# Antibody Fv substitutions against acyl carrier protein

The target is acyl carrier protein from Thermosynechococcus vestitus.

Target sequence: MNQSEILEKVKAIVADQLSVDPEKVVPEASFAEDLNADSLDSVELIMALEEEFGVEIPDEEAEKLKTVQDVLDFINNKVAA

Starting Fv, with heavy (HC) and light (LC) chains each numbered sequentially: VH: EVQLQQSGPELVKPGASVKMSCKASGYPFTSYKMHWVKQKPGQGLEWIGYIYPLKDDIKYNEKFKGKATLTSDKSSSTAYMELSSLTSEDSAVYYCARLIPNNYWGQGTLVTVSA VL: DIVMTQSPATLSVTPGDRVSLSCRASQSISMLLHWYRQKSHESPRLLIKYSSELASGIPSRFSGSGSGSDFTLSINSVEPEDVGVYYCQNLYSLVLTFGSGTKLEIK

Predicted structure:
Amino acid sequence: MNQSEILEKVKAIVADQLSVDPEKVVPEASFAEDLNADSLDSVELIMALEEEFGVEIPDEEAEKLKTVQDVLDFINNKVAA
Amino acid sequence: EVQLQQSGPELVKPGASVKMSCKASGYPFTSYKMHWVKQKPGQGLEWIGYIYPLKDDIKYNEKFKGKATLTSDKSSSTAYMELSSLTSEDSAVYYCARLIPNNYWGQGTLVTVSA
Amino acid sequence: DIVMTQSPATLSVTPGDRVSLSCRASQSISMLLHWYRQKSHESPRLLIKYSSELASGIPSRFSGSGSGSDFTLSINSVEPEDVGVYYCQNLYSLVLTFGSGTKLEIK
Repeated sequence: MNQSEILEKVKAIVADQLSVDPEKVVPEASFAEDLNADSLDSVELIMALEEEFGVEIPDEEAEKLKTVQDVLDFINNKVAA
Repeated sequence: EVQLQQSGPELVKPGASVKMSCKASGYPFTSYKMHWVKQKPGQGLEWIGYIYPLKDDIKYNEKFKGKATLTSDKSSSTAYMELSSLTSEDSAVYYCARLIPNNYWGQGTLVTVSA
Repeated sequence: DIVMTQSPATLSVTPGDRVSLSCRASQSISMLLHWYRQKSHESPRLLIKYSSELASGIPSRFSGSGSGSDFTLSINSVEPEDVGVYYCQNLYSLVLTFGSGTKLEIK
């Protein structure tokens, strides 16, 4: 799975879970500030990402995922490993 | 293990309303959108709308505003759709589905509107 | 709303044929498109995720390609159980529109 495919899947999941326009889901976007995610949204988003990518995201790792780029970096590291 | 179990077939008169159900199991019901899709006999799939139970977020296809009403019961993990002012154009199979992430469909509810 | 246009409407084939089904979006949707097959009296079944990813349990004779506004589902050797209607679905917007379908039938 290449980085472009990962970005498109992340865009689909984030836009769906947060009910936002996919054009707003750019790597630098902050979930809380730019995409209006609250703490409950964050939990649900993590669950959806785990299901889509077949990965586990422990709570301590999930707390570090503040931007779309943070998610892309995490997924890339998991897929590369 | 994920299942979407829909209510049985309905035979109804023009002008009446019908309410159908979609009971979810095998996943956290409130965490994902539940979509509804219409299919008239021999025709294609038509998206009606979704309900996102966690946030009480509901969106309708403009064509179905005023026709369909989506609700849910979080405690029973059940989504509902009510169709009002029924006409023969409403005779169809209606599906519930979870589409993102991963894809699950109910078996469909046949609604027949007959005088 | 994003309009999904499928062609041909009907495709009559012989088992073993290679076929291609077309889906075009009215605007760019990147790779955000699913393909389904619906057999008679059944719910739709997901075949291809995100334009090109084969869904779990789907035979490798199915493949998908395309990005932007033009998408193709290919079956490299049609089998009798592939009879049904094939739908594409846009995932780019909150309004998840379907194409009108391509009916695949055996001569």

All structures and binding outcomes here are computational predictions, and none has been measured.

## Contacts around target S19 and E51

Trial 1 pairs HC Y50V with HC D57G in CDR-H2, and predicted affinity decreases sharply relative to the starting design, which remains the incumbent. HC D57 hydrogen-bonds to the target's loop residue S19, which HC Y50 only grazes. Glycine has no side chain to make that bond, but the variant yields no reliable structure to confirm a cause.

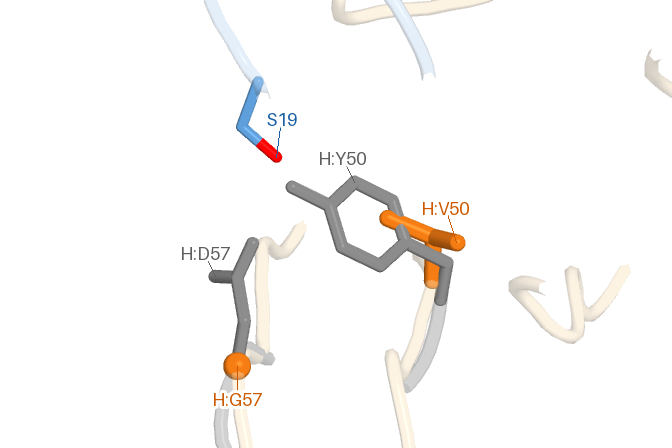
HC D57G and Y50V near target S19, with old side chains gray, new ones orange and target residues blue. Dashes in these pictures mark polar contacts in a single prediction; some don't hold up in repeat predictions, and the text doesn't count them.

Trial 2 introduces HC R98Y and HC N102Y in CDR-H3, and the modelled interaction gets much weaker. Target E51 loses its salt bridge to HC R98 and its hydrogen bonds to HC N102 and HC Y32, keeping packing against HC Y102. This carboxylate probably needs the charge and hydrogen bonds that the original residues supply.

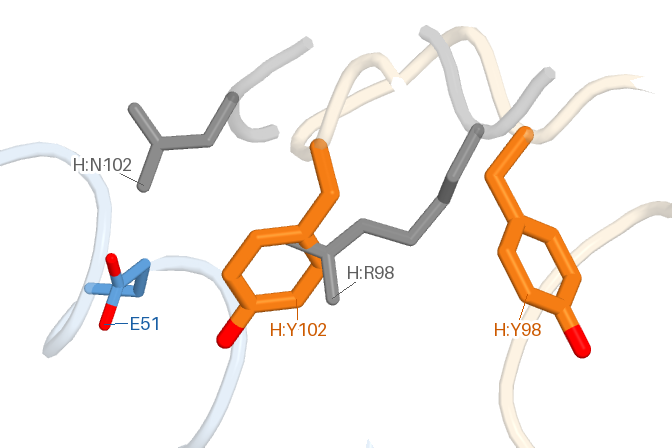
HC N102Y and R98Y beside target E51.

With LC L32I and LC Y92E in trial 3, predicted affinity decreases. In CDR-L1, isoleucine keeps the leucine's contact with target A12 but not with E8. In CDR-L3, glutamate gives up the tyrosine's packing on target P22 and brings negative charge toward an acidic protein, which may add to the cost.

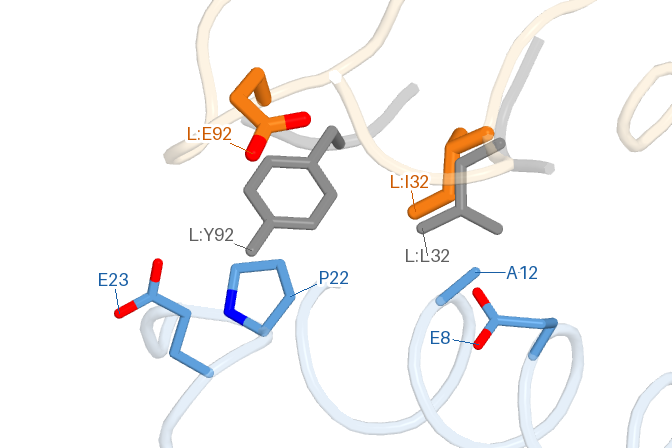
LC L32I and Y92E with target E8, A12, P22 and E23.

Trial 4 combines HC S31D and HC Y104R, and the modelled interaction weakens greatly. In the incumbent, HC S31 of CDR-H1 hydrogen-bonds to target E44 and, through the backbone, to Q17, while HC Y104 skims target E51. Aspartate could repel E44, although the variant's placement is too uncertain to tell.

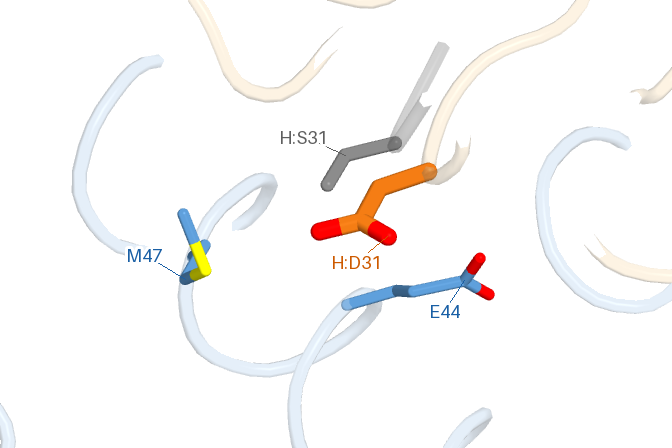
HC S31D near target E44 and M47.

Predicted affinity decreases in trial 5, which tests HC P101M and LC K49E. The CDR-H3 proline packs against target A48, E51 and E52, whereas methionine contacts I13 and A48. The LC framework substitution turns a salt bridge with target E52 into a close approach of like charges, a plausible penalty.

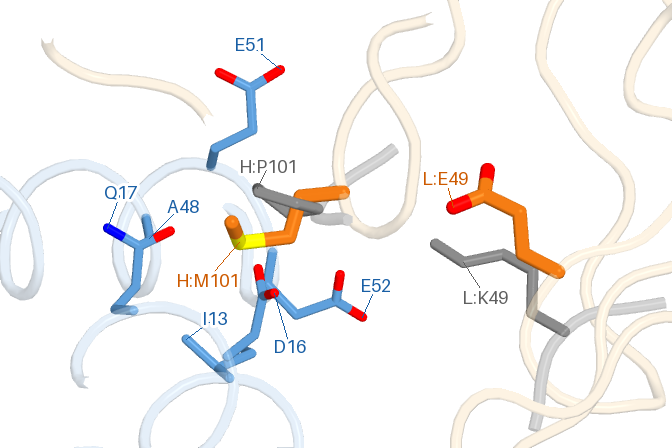
HC P101M and LC K49E with target I13, A48, E51 and E52.

## The CDR-H2 loop

Trial 6 makes HC Y50H, L54F and R98P, giving a far weaker modelled interaction and no dependable complex. Proline cannot reproduce the arginine's salt bridge to target E51. Phenylalanine may also be too bulky where HC L54 rests on target L40 and E44, but the effects cannot be separated.

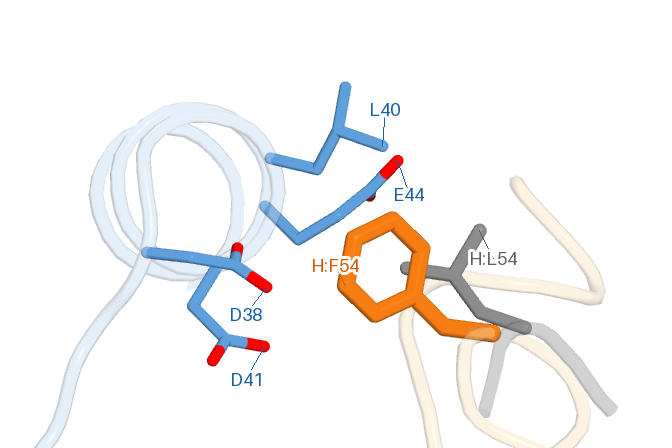
HC L54F near target L40, D41 and E44.

In trial 7, HC L54M and HC D57S decrease predicted affinity. Methionine retains the contact with target L40 but loses E44, and the shorter serine drops the hydrogen bond to target S19. A new bond from LC Y92 to target E23 apparently fails to compensate.

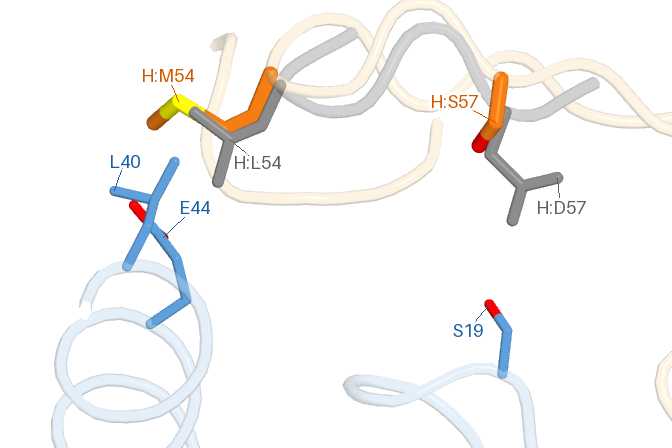
HC L54M and D57S with target S19, L40 and E44.

Trial 8 brings HC Y52F and HC D57E, and the modelled interaction gets stronger, making this variant the incumbent. Glutamate preserves the hydrogen bond to target S19, while phenylalanine, like tyrosine, lightly touches target Q17. HC K55 gains a hydrogen bond to the target Q17 backbone, and LC Y92 one to target E23. These may outweigh some lost CDR-L1 packing.

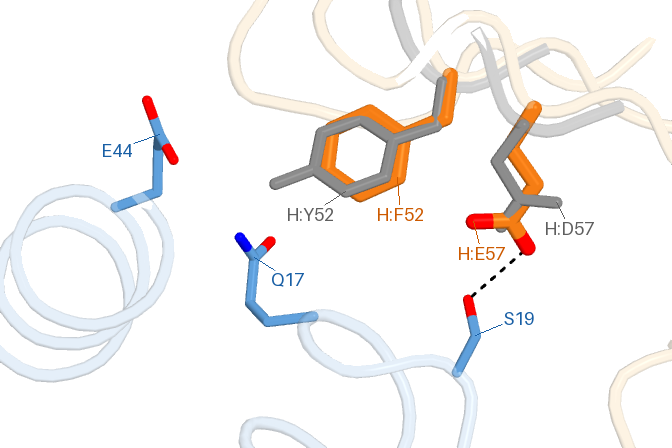
HC D57E and Y52F with target Q17, S19 and E44.

## CDR-L1 and the surrounding loops

LC M31I and LC L33V, in trial 9, leave predicted affinity essentially unchanged, and neither is kept. Isoleucine packs on target E5 as well as the E8 that methionine touches, while LC position 33 makes no lasting contact either way. This patch seems tolerant of conservative hydrophobic exchanges.

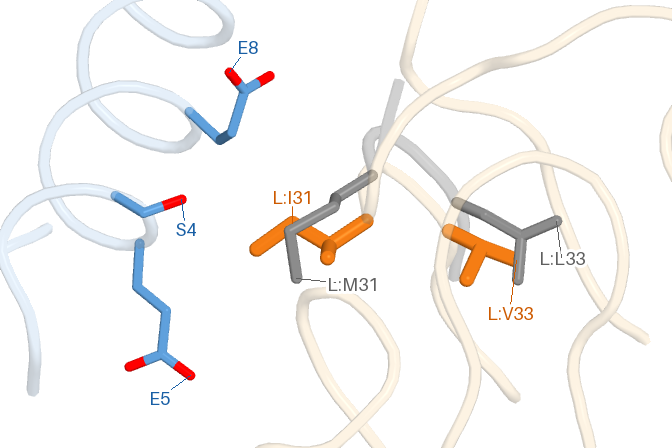
LC M31I and L33V near target S4, E5 and E8.

Trial 10 tests HC Y32F, HC I100K and LC Y92K, and predicted affinity decreases steeply. Phenylalanine still packs on target A48 but lacks the hydroxyl that bonds to E51. HC K100 lies against target D16, as isoleucine does, without forming a salt bridge. LC K92 largely releases target P22 and E23, and the LC K49 salt bridge to target E52 disappears. Added positive charge alone seems insufficient on this acidic surface.

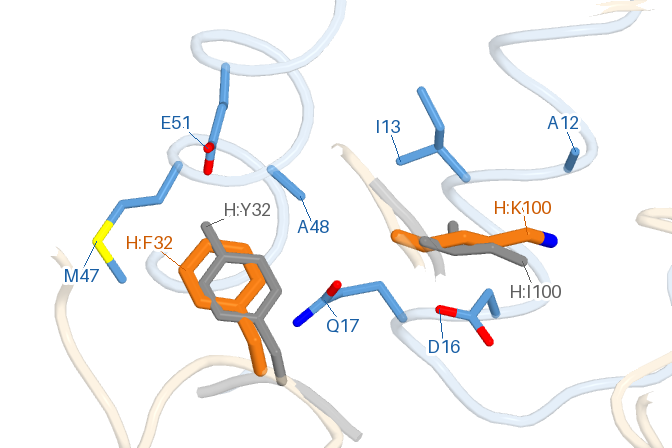
HC Y32F and I100K with target D16, A48, E51 and nearby residues.

The modelled interaction gets weaker with HC Y104M and LC E53T in trial 11. In CDR-L2, threonine replaces the salt bridge to target K9 with a hydrogen bond and packing, and LC Y50 loses its hydrogen bond to target E52. HC M104 gives up a marginal contact with target E51. The lost polar pairings may matter more than relieving the repulsion between LC E53 and target E52.

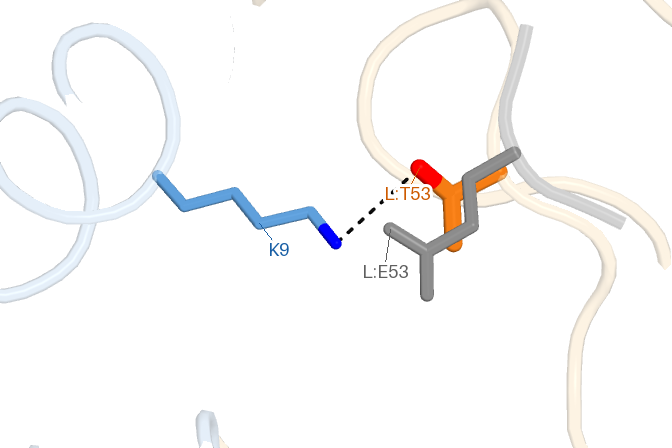
LC E53T beside target K9.

Trial 12 applies HC P28L and HC R98K, and predicted affinity decreases. Leucine packs on target M47 as proline does, and lysine keeps the salt bridge to target E51, so the contacts do not explain the loss. Proline's rigidity or arginine's broader hydrogen-bonding group might contribute.

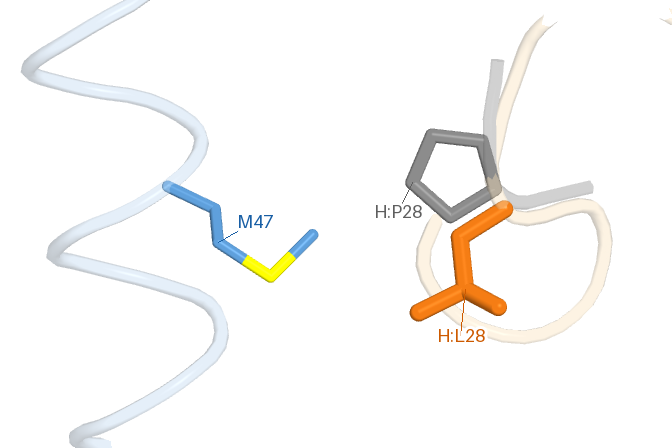
HC P28L beside target M47.

In trial 13, LC L32Y, L91F and L96P strengthen the modelled interaction, and all pass into the new incumbent. Where leucine packs on target A12 and P22, tyrosine packs on E8 and A12 and hydrogen-bonds to both the side chain and backbone of E8. In CDR-L3, LC F91 brushes target A12 and LC P96 makes no stable contact. The tyrosine offers the most visible explanation, but it is not tested alone.

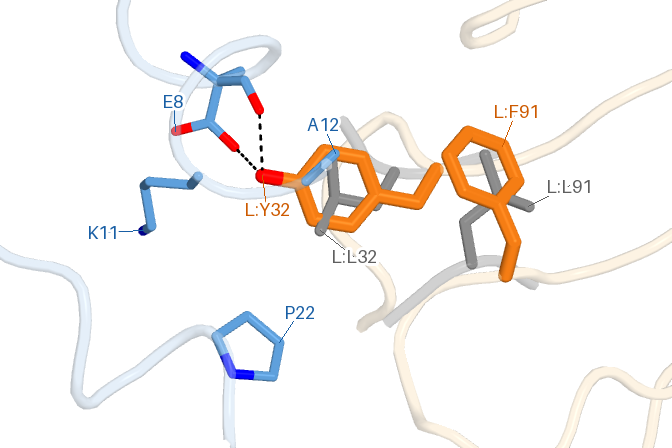
LC L32Y and L91F with target E8, K11, A12 and P22.

## CDR-H3 and its neighbours

Trial 14 introduces HC F52L and HC P101G, and predicted affinity decreases. The phenylalanine, by now packed on target Q17 and E44, gives way to a leucine with no persistent contact, and HC K55 loses its bond to the target Q17 backbone. Glycine nearly abandons the proline's site among target I13, A48, E51 and E52. Both substitutions probably leave the interface underfilled.

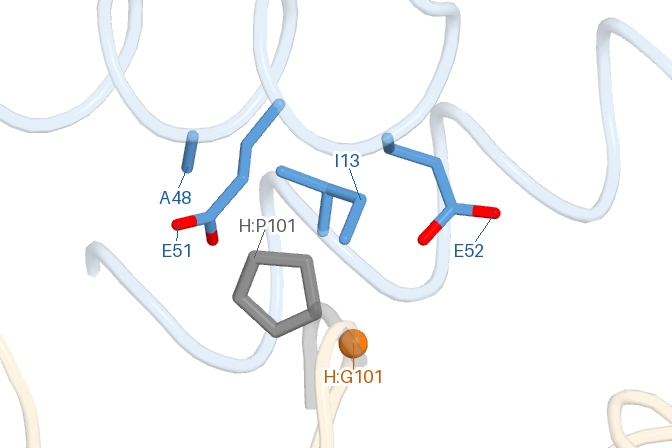
HC P101G with target I13, A48, E51 and E52.

With HC L54I and HC L99N in trial 15, predicted affinity increases, and the pair joins the incumbent. Isoleucine covers target L40 and E44 just as leucine does, and HC position 99 has no steady contact before or after. The contacts leave this gain unexplained, though a subtle change in loop shape is possible.

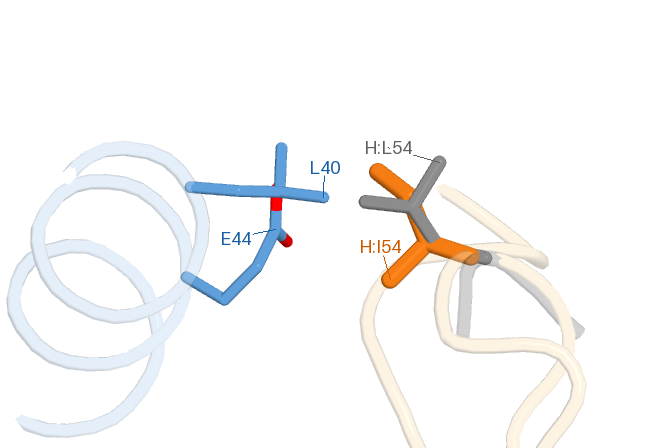
HC L54I against target L40 and E44.

Trial 16 makes LC Y32R and LC Y50N, and the modelled interaction becomes far weaker. In the incumbent, LC Y32 engages target E8 and A12, while LC Y50 packs on target K9 and E52 and hydrogen-bonds to the latter. No trustworthy structure emerges, but the polar replacements may lack the flat packing surface of the rings.

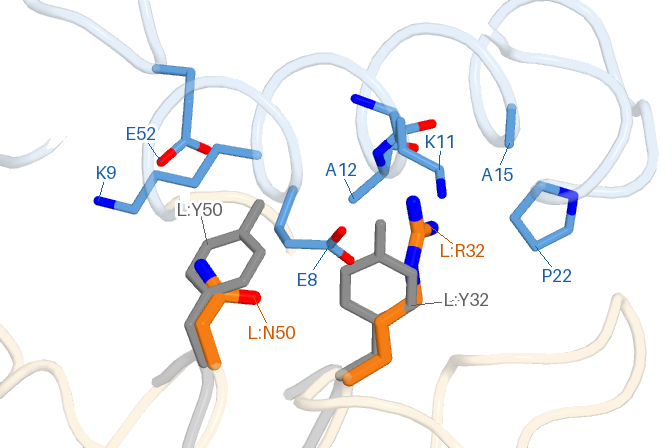
LC Y32R and Y50N laid onto the earlier design's pose, near target E8, K9, A12 and E52.

HC E57N and HC P101L bring a large decrease in predicted affinity in trial 17, with no reliable docking arrangement. The substitutions remove the carboxylate bonded to target S19 and the compact ring nestled against target I13, A48, E51 and E52. Every variant lacking either feature fares worse, although always alongside another substitution.

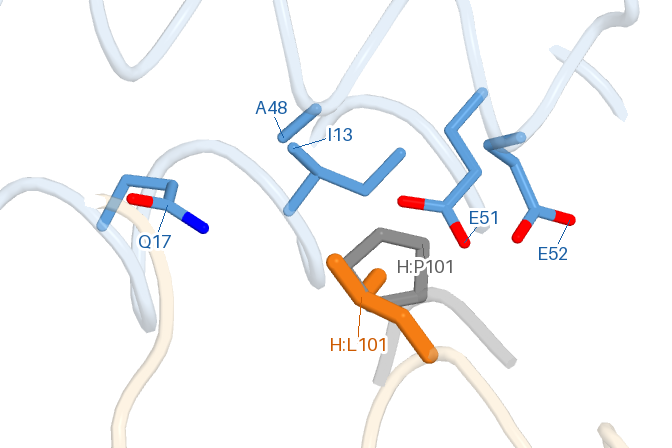
HC P101L with target I13, Q17, A48, E51 and E52.

Trial 18 combines HC K33N and HC I100M, and the modelled interaction weakens markedly. In the incumbent, HC K33 forms a salt bridge and a backbone hydrogen bond with target D16 and also bonds to S19, while HC I100 packs on target A12, I13 and D16. The variant cannot be placed with confidence, but a short, neutral asparagine is unlikely to sustain the lysine's network.

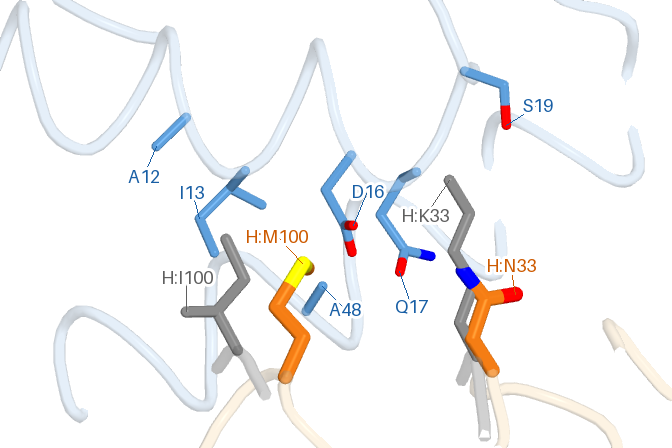
HC I100M and K33N laid onto the earlier design's pose, near target A12, I13, D16 and S19.

## The assembled interface

The best design comes from trial 15 and carries HC Y52F, L54I, D57E and L99N with LC L32Y, L91F and L96P. Its predicted affinity is far higher than that of the starting design, and its interface is modelled with confidence.

Final sequences: VH: EVQLQQSGPELVKPGASVKMSCKASGYPFTSYKMHWVKQKPGQGLEWIGYIFPIKDEIKYNEKFKGKATLTSDKSSSTAYMELSSLTSEDSAVYYCARNIPNNYWGQGTLVTVSA VL: DIVMTQSPATLSVTPGDRVSLSCRASQSISMYLHWYRQKSHESPRLLIKYSSELASGIPSRFSGSGSGSDFTLSINSVEPEDVGVYYCQNFYSLVPTFGSGTKLEIK

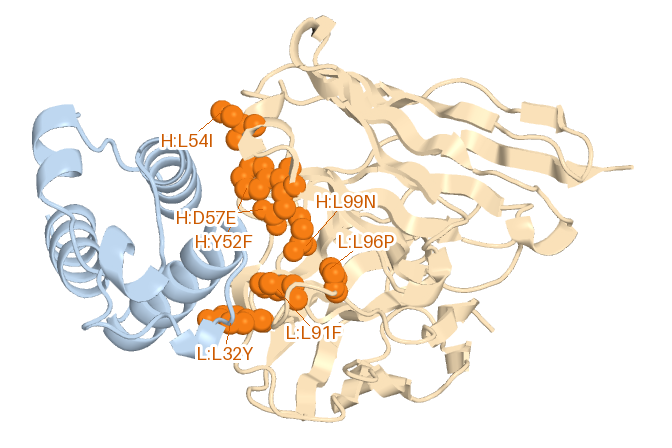
The final complex, with the target pale blue, the binder pale orange and side chains that differ from the start as orange spheres.

Because substitutions are tested in groups, the preferences of individual positions remain inferences. The predictions favor specifically placed partners for the target's carboxylates: HC K33 for D16, HC K55 for D41, HC S31 for E44, and HC R98, Y32 and N102 for E51. They also favor acidic side chains at HC 57, facing target S19, and LC 53, facing target K9.

For packing, the models prefer tyrosines that also hydrogen-bond, with LC Y32 at target E8, LC Y50 at target E52 and LC Y92 at target P22 and E23. On the heavy chain they favor an aromatic ring at position 52 against target Q17, a branched aliphatic residue at 54 against target L40 and E44, and compact I100 and P101 against the target helices bearing I13 and A48. They disfavor new acids beside target E44 or E52, loss of the carboxylate facing target S19, replacement of HC P101, and trading the interface tyrosines for charged side chains.